# Side-chain chemistry for binding a dioxygenase beta subunit

How can a small protein cover exposed hydrophobic side chains while also accommodating the charges and backbone groups beside them? That was the problem posed by a site on the beta subunit of an aromatic-ring-hydroxylating dioxygenase from Sphingomonadaceae, where leucine, phenylalanine and methionine lay among aspartates and arginines.

Target sequence: MDKLTGIEDVRAFLDYEADLLDRNDYHRWLDLWEPEGFYILPIEREGKDHADRLNHVFDDHVMRRQRVERLLSGHAPSAAPIMRTVRFISRLRVMETGDAEVLVSSSLLIASYKRQVLKQLPADVTHRLTVRPGEGIRIREKIVRLIDSDEPLGELSFVL

Starting minibinder, 70 residues: SDPVFELMVEIGDRTEYYTAYGKLMKKLLKKNGLSDINDEEQVHLALLKEFESRFPGEPIKVEIIYQSKN

All structures and outcomes here were computed, and none was confirmed by experiment. Each step made one substitution in the reference, meaning the best binder design up to that point.

## The second helix, the N-terminal loop and the strands

For asparagine in place of Arg54, predicted binding to the target was lower. The arginine, in the binder's second helix, had rested against target Leu54, probably through the hydrocarbon part of its long side chain. Asparagine may have been too short to do the same, but its position could not be modelled reliably. Arg54 stayed.

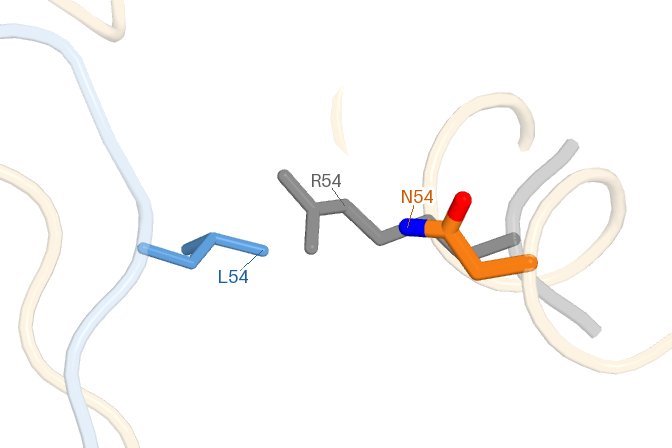
Asparagine (orange) in place of binder Arg54 (gray), with target Leu54 (blue). The close-ups each come from a single predicted structure, whose polar contacts are dashed; a bond that most other predictions lack is treated as absent in the text.

The verdict on threonine in place of Val4 was improved predicted binding, and this variant became the reference. In the binder's N-terminal loop, valine had touched target Phe58, Asp60 and Met63, whereas threonine touched only Met63. Elsewhere, binder Thr19 gained a hydrogen bond to the backbone of target His56, and binder Glu6 lost contact with Met63. The new bond, or a more polar residue near Asp60, may have outweighed the lost packing.

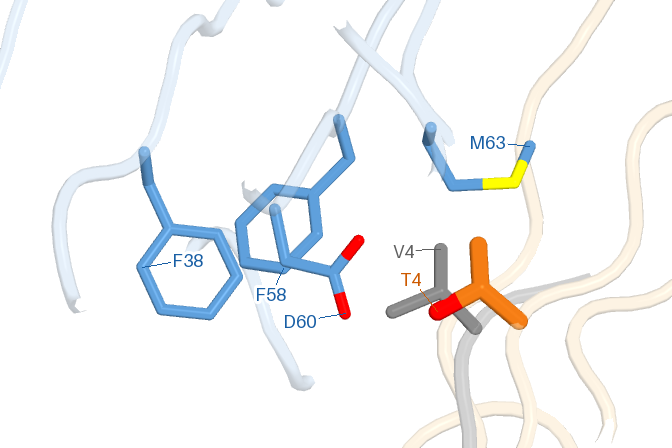
Threonine in place of binder Val4, with target Phe38, Phe58, Asp60 and Met63.

The next model had valine in place of Ile60, which appeared to leave binding about the same. Neither residue, in the binder's third strand, made a consistent contact with the target, which may explain why removing one carbon mattered little. Binder Ser68 picked up a contact with target Met63 to no evident benefit, and Ile60 was retained.

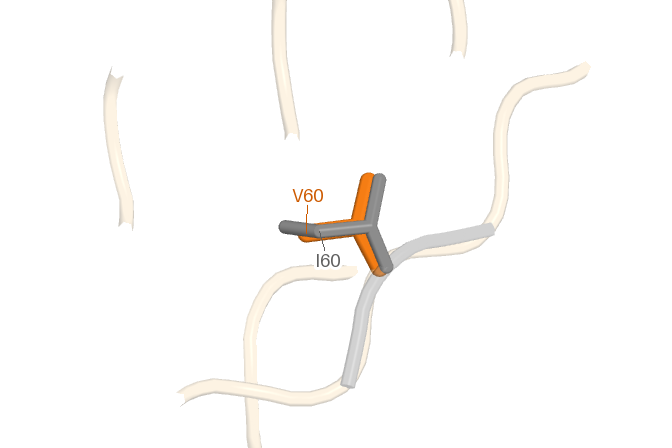
Valine in place of binder Ile60, with no target residue near enough to be drawn.

Checked in silico, leucine in place of Glu16 looked like a downgrade. From the binder's second strand, glutamate had lain against target Pro152 and hydrogen-bonded to the backbone of Leu153 and Gly154 in the same loop. Leucine touched Pro152 and Leu153, but a hydrocarbon side chain cannot accept hydrogen bonds. A new backbone bond from binder Tyr17 to target Leu153 and renewed packing of binder Glu6 on target Met63 apparently did not compensate, so Glu16 stayed.

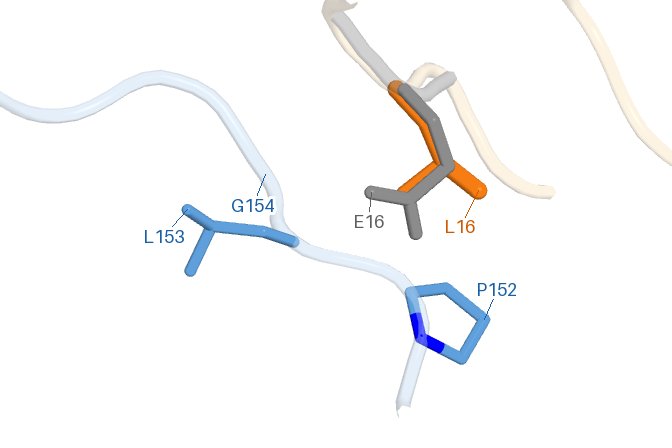
Leucine in place of binder Glu16, with target Pro152, Leu153 and Gly154.

Of the reference and the variant with isoleucine in place of Tyr17, the better predicted binder was the reference. This second-strand tyrosine had leaned on target Glu155, while isoleucine only grazed target His56. The shorter, branched side chain probably could not replace the ring's reach and flat surface.

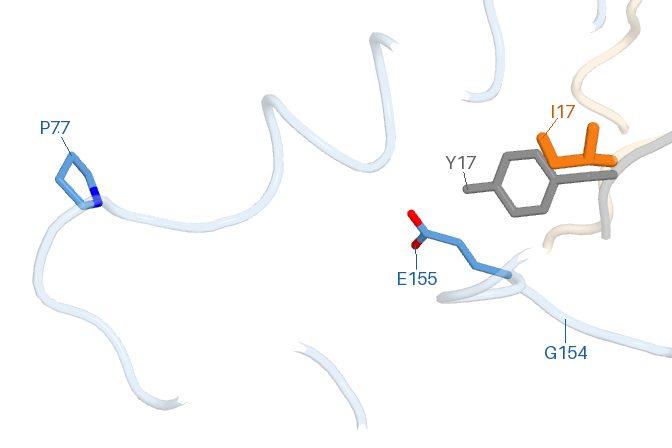
Isoleucine in place of binder Tyr17, with target Pro77, Gly154 and Glu155.

With glutamate in place of Tyr66, computed binding was lower. Both residues, in the binder's third strand, met Met63 and Gln66 on a target helix. Glutamate even added a hydrogen bond to that glutamine, and binder Ser68 gained contacts with target Val62 and Met63. The contacts alone therefore did not explain the loss, though the ring may have covered the methionine better. Tyr66 was kept.

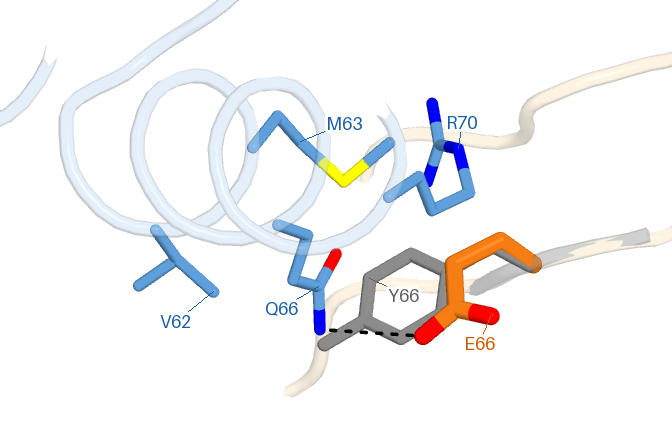
Glutamate in place of binder Tyr66, with target Val62, Met63, Gln66 and Arg70.

The result for valine in place of Glu6 was much poorer predicted binding. Glutamate, in the binder's first strand, had formed a salt bridge with target Arg70. Valine instead touched target Met63, while binder Thr4 lost its own contact there. Removing the arginine's charge partner was the likely cost, and the reference stood.

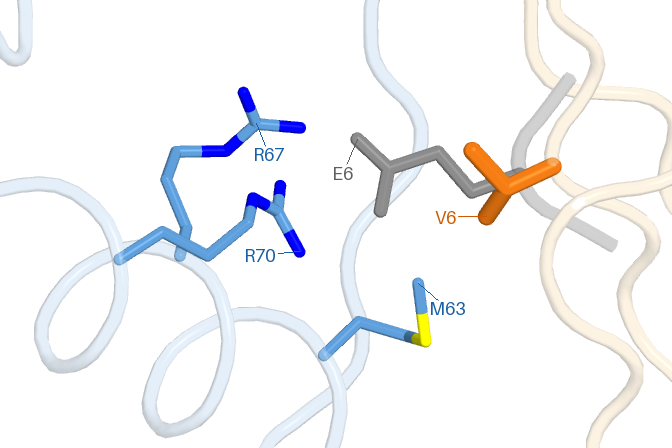
Valine in place of binder Glu6, with target Met63, Arg67 and Arg70.

## The binder's helices and second strand

Tyrosine in place of Leu24 was modelled next, and it appeared to enhance binding. In the binder's first helix, both residues made a backbone hydrogen bond with target Ala51 and lay against target Asp52, Arg53 and Leu54. Since the partners were unchanged, the reason was uncertain, but a broad ring with a polar tip may have fitted this partly charged surface better. Tyr24 joined Thr4 in the reference.

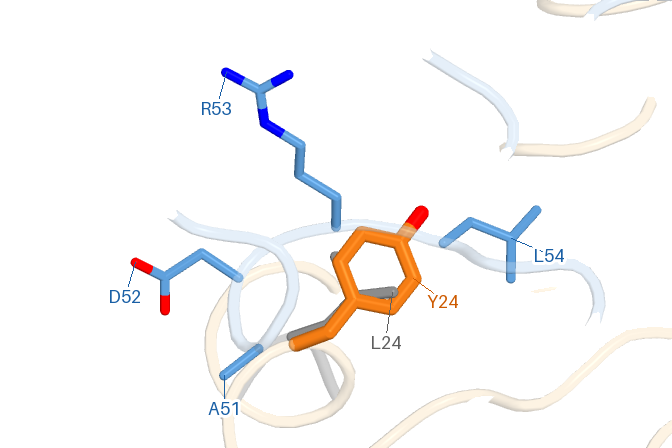
Tyrosine in place of binder Leu24, with target Ala51, Asp52, Arg53 and Leu54.

In the computed comparison, serine in place of Thr15 looked like a setback. This second-strand threonine had only brushed target Gly154. Serine was similarly marginal beside target Gly154 and Glu155, and binder Tyr17 gained a backbone bond to target Leu153. Nothing in these contacts explained the loss, although threonine's branching may have steadied the strand. Thr15 remained.

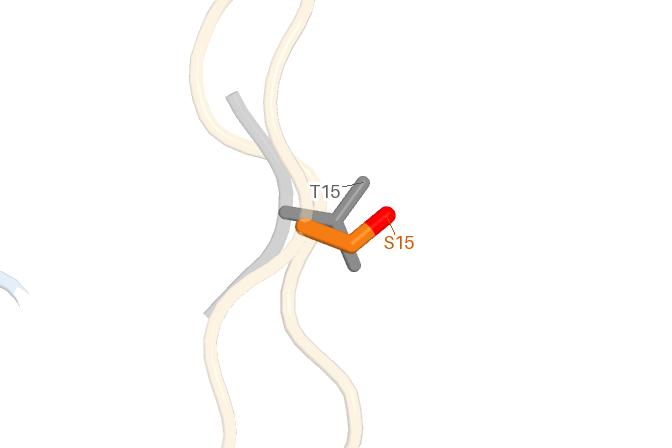
Serine in place of binder Thr15, with no target residue close enough to be shown.

Between the reference and the variant with tyrosine in place of Phe51, the better predicted binder was the reference, by a wide margin. Either ring, projecting from the binder's second helix, met target Leu54, so the contacts offered no explanation. One possibility was that the added hydroxyl sat where it had no room or no hydrogen-bond partner.

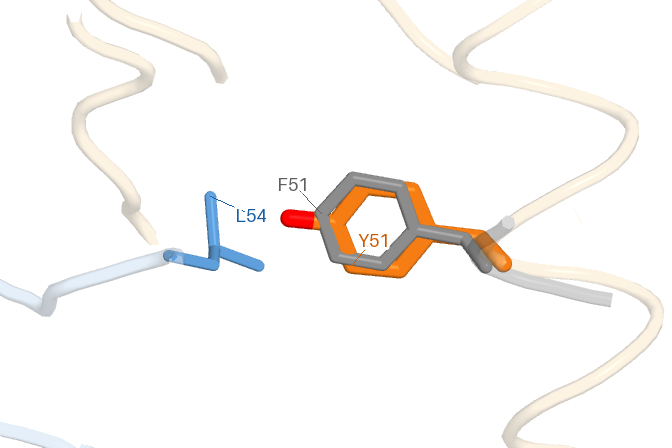
Tyrosine in place of binder Phe51, with target Leu54.

For arginine in place of Tyr24, expected binding was far lower. The first-helix tyrosine had spanned target Ala51 through Leu54, but no trustworthy placement emerged for arginine. Because leucine and tyrosine both fared better, this position probably needed hydrophobic bulk more than a positive charge near target Asp52. Tyr24 was retained.

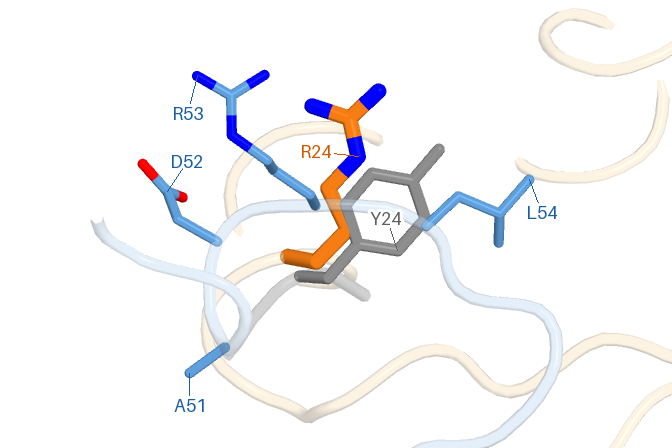
Arginine in place of binder Tyr24, with target Ala51, Asp52, Arg53 and Leu54.

## Around target Arg70 and Asp52

The verdict on lysine in place of Tyr66 was much poorer modelled binding. Lysine kept the third strand's contact with target Gln66, lost the one with target Met63, and brought a positive charge close to target Arg70. Repulsion and lost packing plausibly acted together, and the substitution was not carried forward.

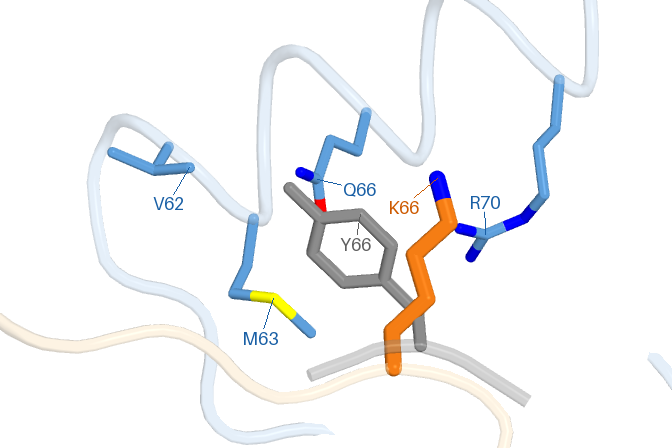
Lysine in place of binder Tyr66, with target Val62, Met63, Gln66 and Arg70.

When histidine in place of Tyr66 was modelled, it appeared to impair binding severely. The smaller ring touched and hydrogen-bonded to target Arg70 but left target Met63 and Gln66. Together, the glutamate, lysine and histidine variants suggested that this position needed a large, neutral ring against the helix, which a new hydrogen bond could not replace. Tyr66 again stayed.

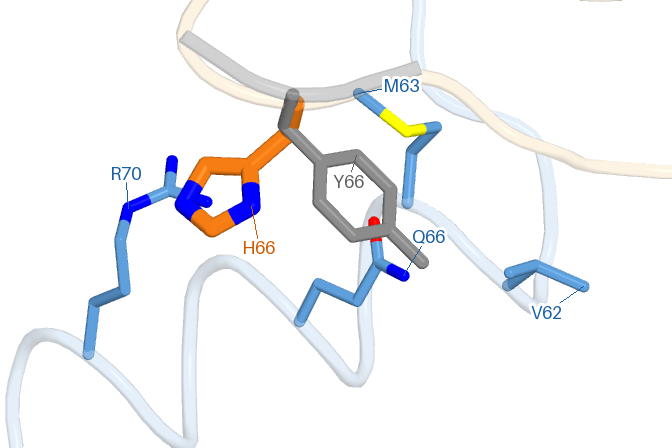
Histidine in place of binder Tyr66, with target Val62, Met63, Gln66 and Arg70.

Tested in silico, aspartate in place of Glu6 looked like an upgrade. Glutamate had paired with target Arg70 alone, whereas aspartate formed salt bridges with both Arg67 and Arg70 and also touched target Met63. The shorter side chain seemed to position its carboxylate well enough to offset the nearby negative charge of target Asp59. Asp6 entered the reference.

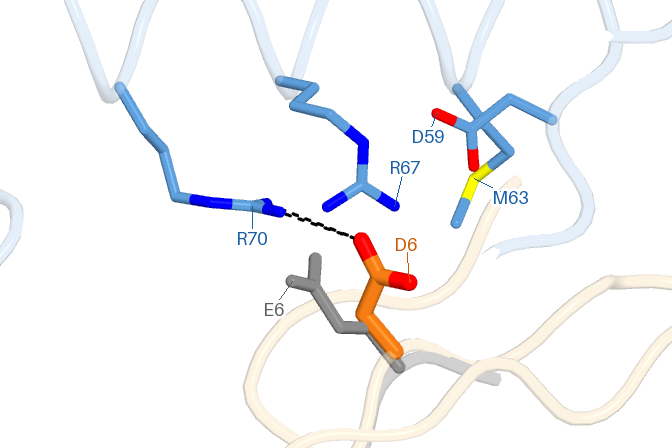
Aspartate in place of binder Glu6, with target Asp59, Met63, Arg67 and Arg70.

Of the reference and the variant with glycine in place of Lys27, neither was predicted to bind clearly better. The first-helix lysine had lain against target Asp52 in a salt bridge, and glycine made no lasting contact. That bridge may have been dispensable because binder Lys23 also paired with Asp52. The reference kept Lys27.

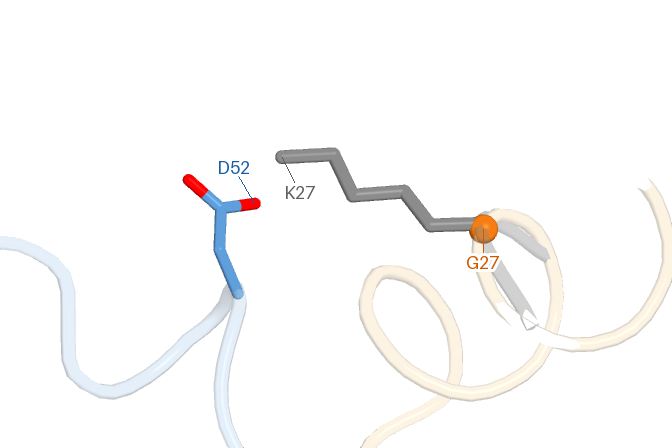
Glycine in place of binder Lys27, with target Asp52.

With asparagine in place of Asp6, predicted binding was far lower. Similar in size but neutral, asparagine still touched target Met63 and lost both arginine salt bridges. Contacts also shifted elsewhere: binder Thr19 moved a hydrogen bond from the backbone of target Phe58 to that of His56, binder Lys23 gained target Asp49 and Ala51 as partners, and binder Lys27 lost its bridge to target Asp52. As with valine, the missing negative charge was the likeliest cause, and Asp6 stayed.

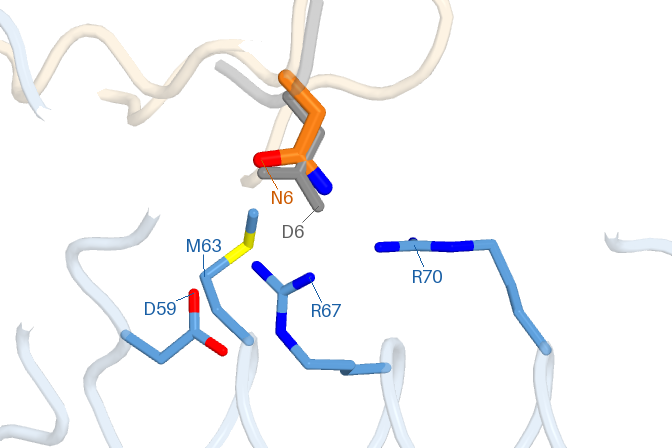
Asparagine in place of binder Asp6, with target Asp59, Met63, Arg67 and Arg70.

## The interface as a whole

The best design carried threonine in place of Val4, aspartate in place of Glu6 and tyrosine in place of Leu24. It was predicted to bind far better than the starting design, and its interface was modelled with confidence.

Final sequence: SDPTFDLMVEIGDRTEYYTAYGKYMKKLLKKNGLSDINDEEQVHLALLKEFESRFPGEPIKVEIIYQSKN

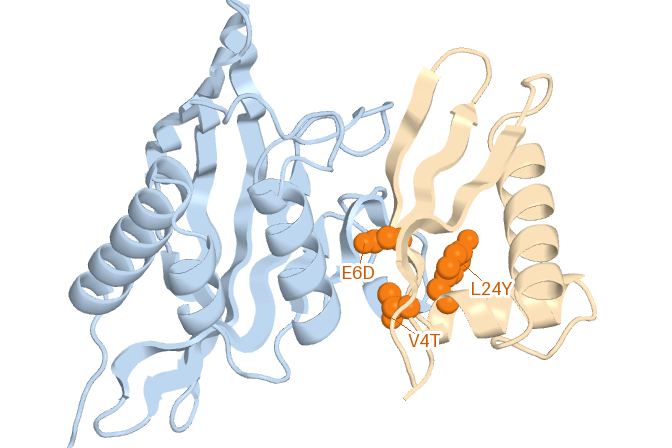
The final complex, with the target pale blue, the binder pale orange and the side chains that differ from the start as orange spheres.

Facing the target helix that bears Met63, the predictions favored an acid at binder position 6, best of all an aspartate reaching target Arg67 and Arg70. They also favored tyrosine at 66 and threonine over valine at 4. Around target Leu54, they preferred tyrosine at binder position 24, phenylalanine at 51 and arginine at 54. Along the target loop from Pro152 to Glu155, they preferred threonine at binder position 15, a hydrogen-bonding glutamate at 16 and tyrosine at 17.

Binder Tyr18, Thr19 and Tyr21 covered the target's hydrophobic patch, including Phe38, Leu54 and Phe58, but were never varied, so their preferences remained unknown. Binder positions 27 and 60 tolerated the substitutions tried. The predictions weighed most heavily against a neutral residue at binder position 6, arginine at 24, an added ring hydroxyl at 51, and lysine or histidine at 66.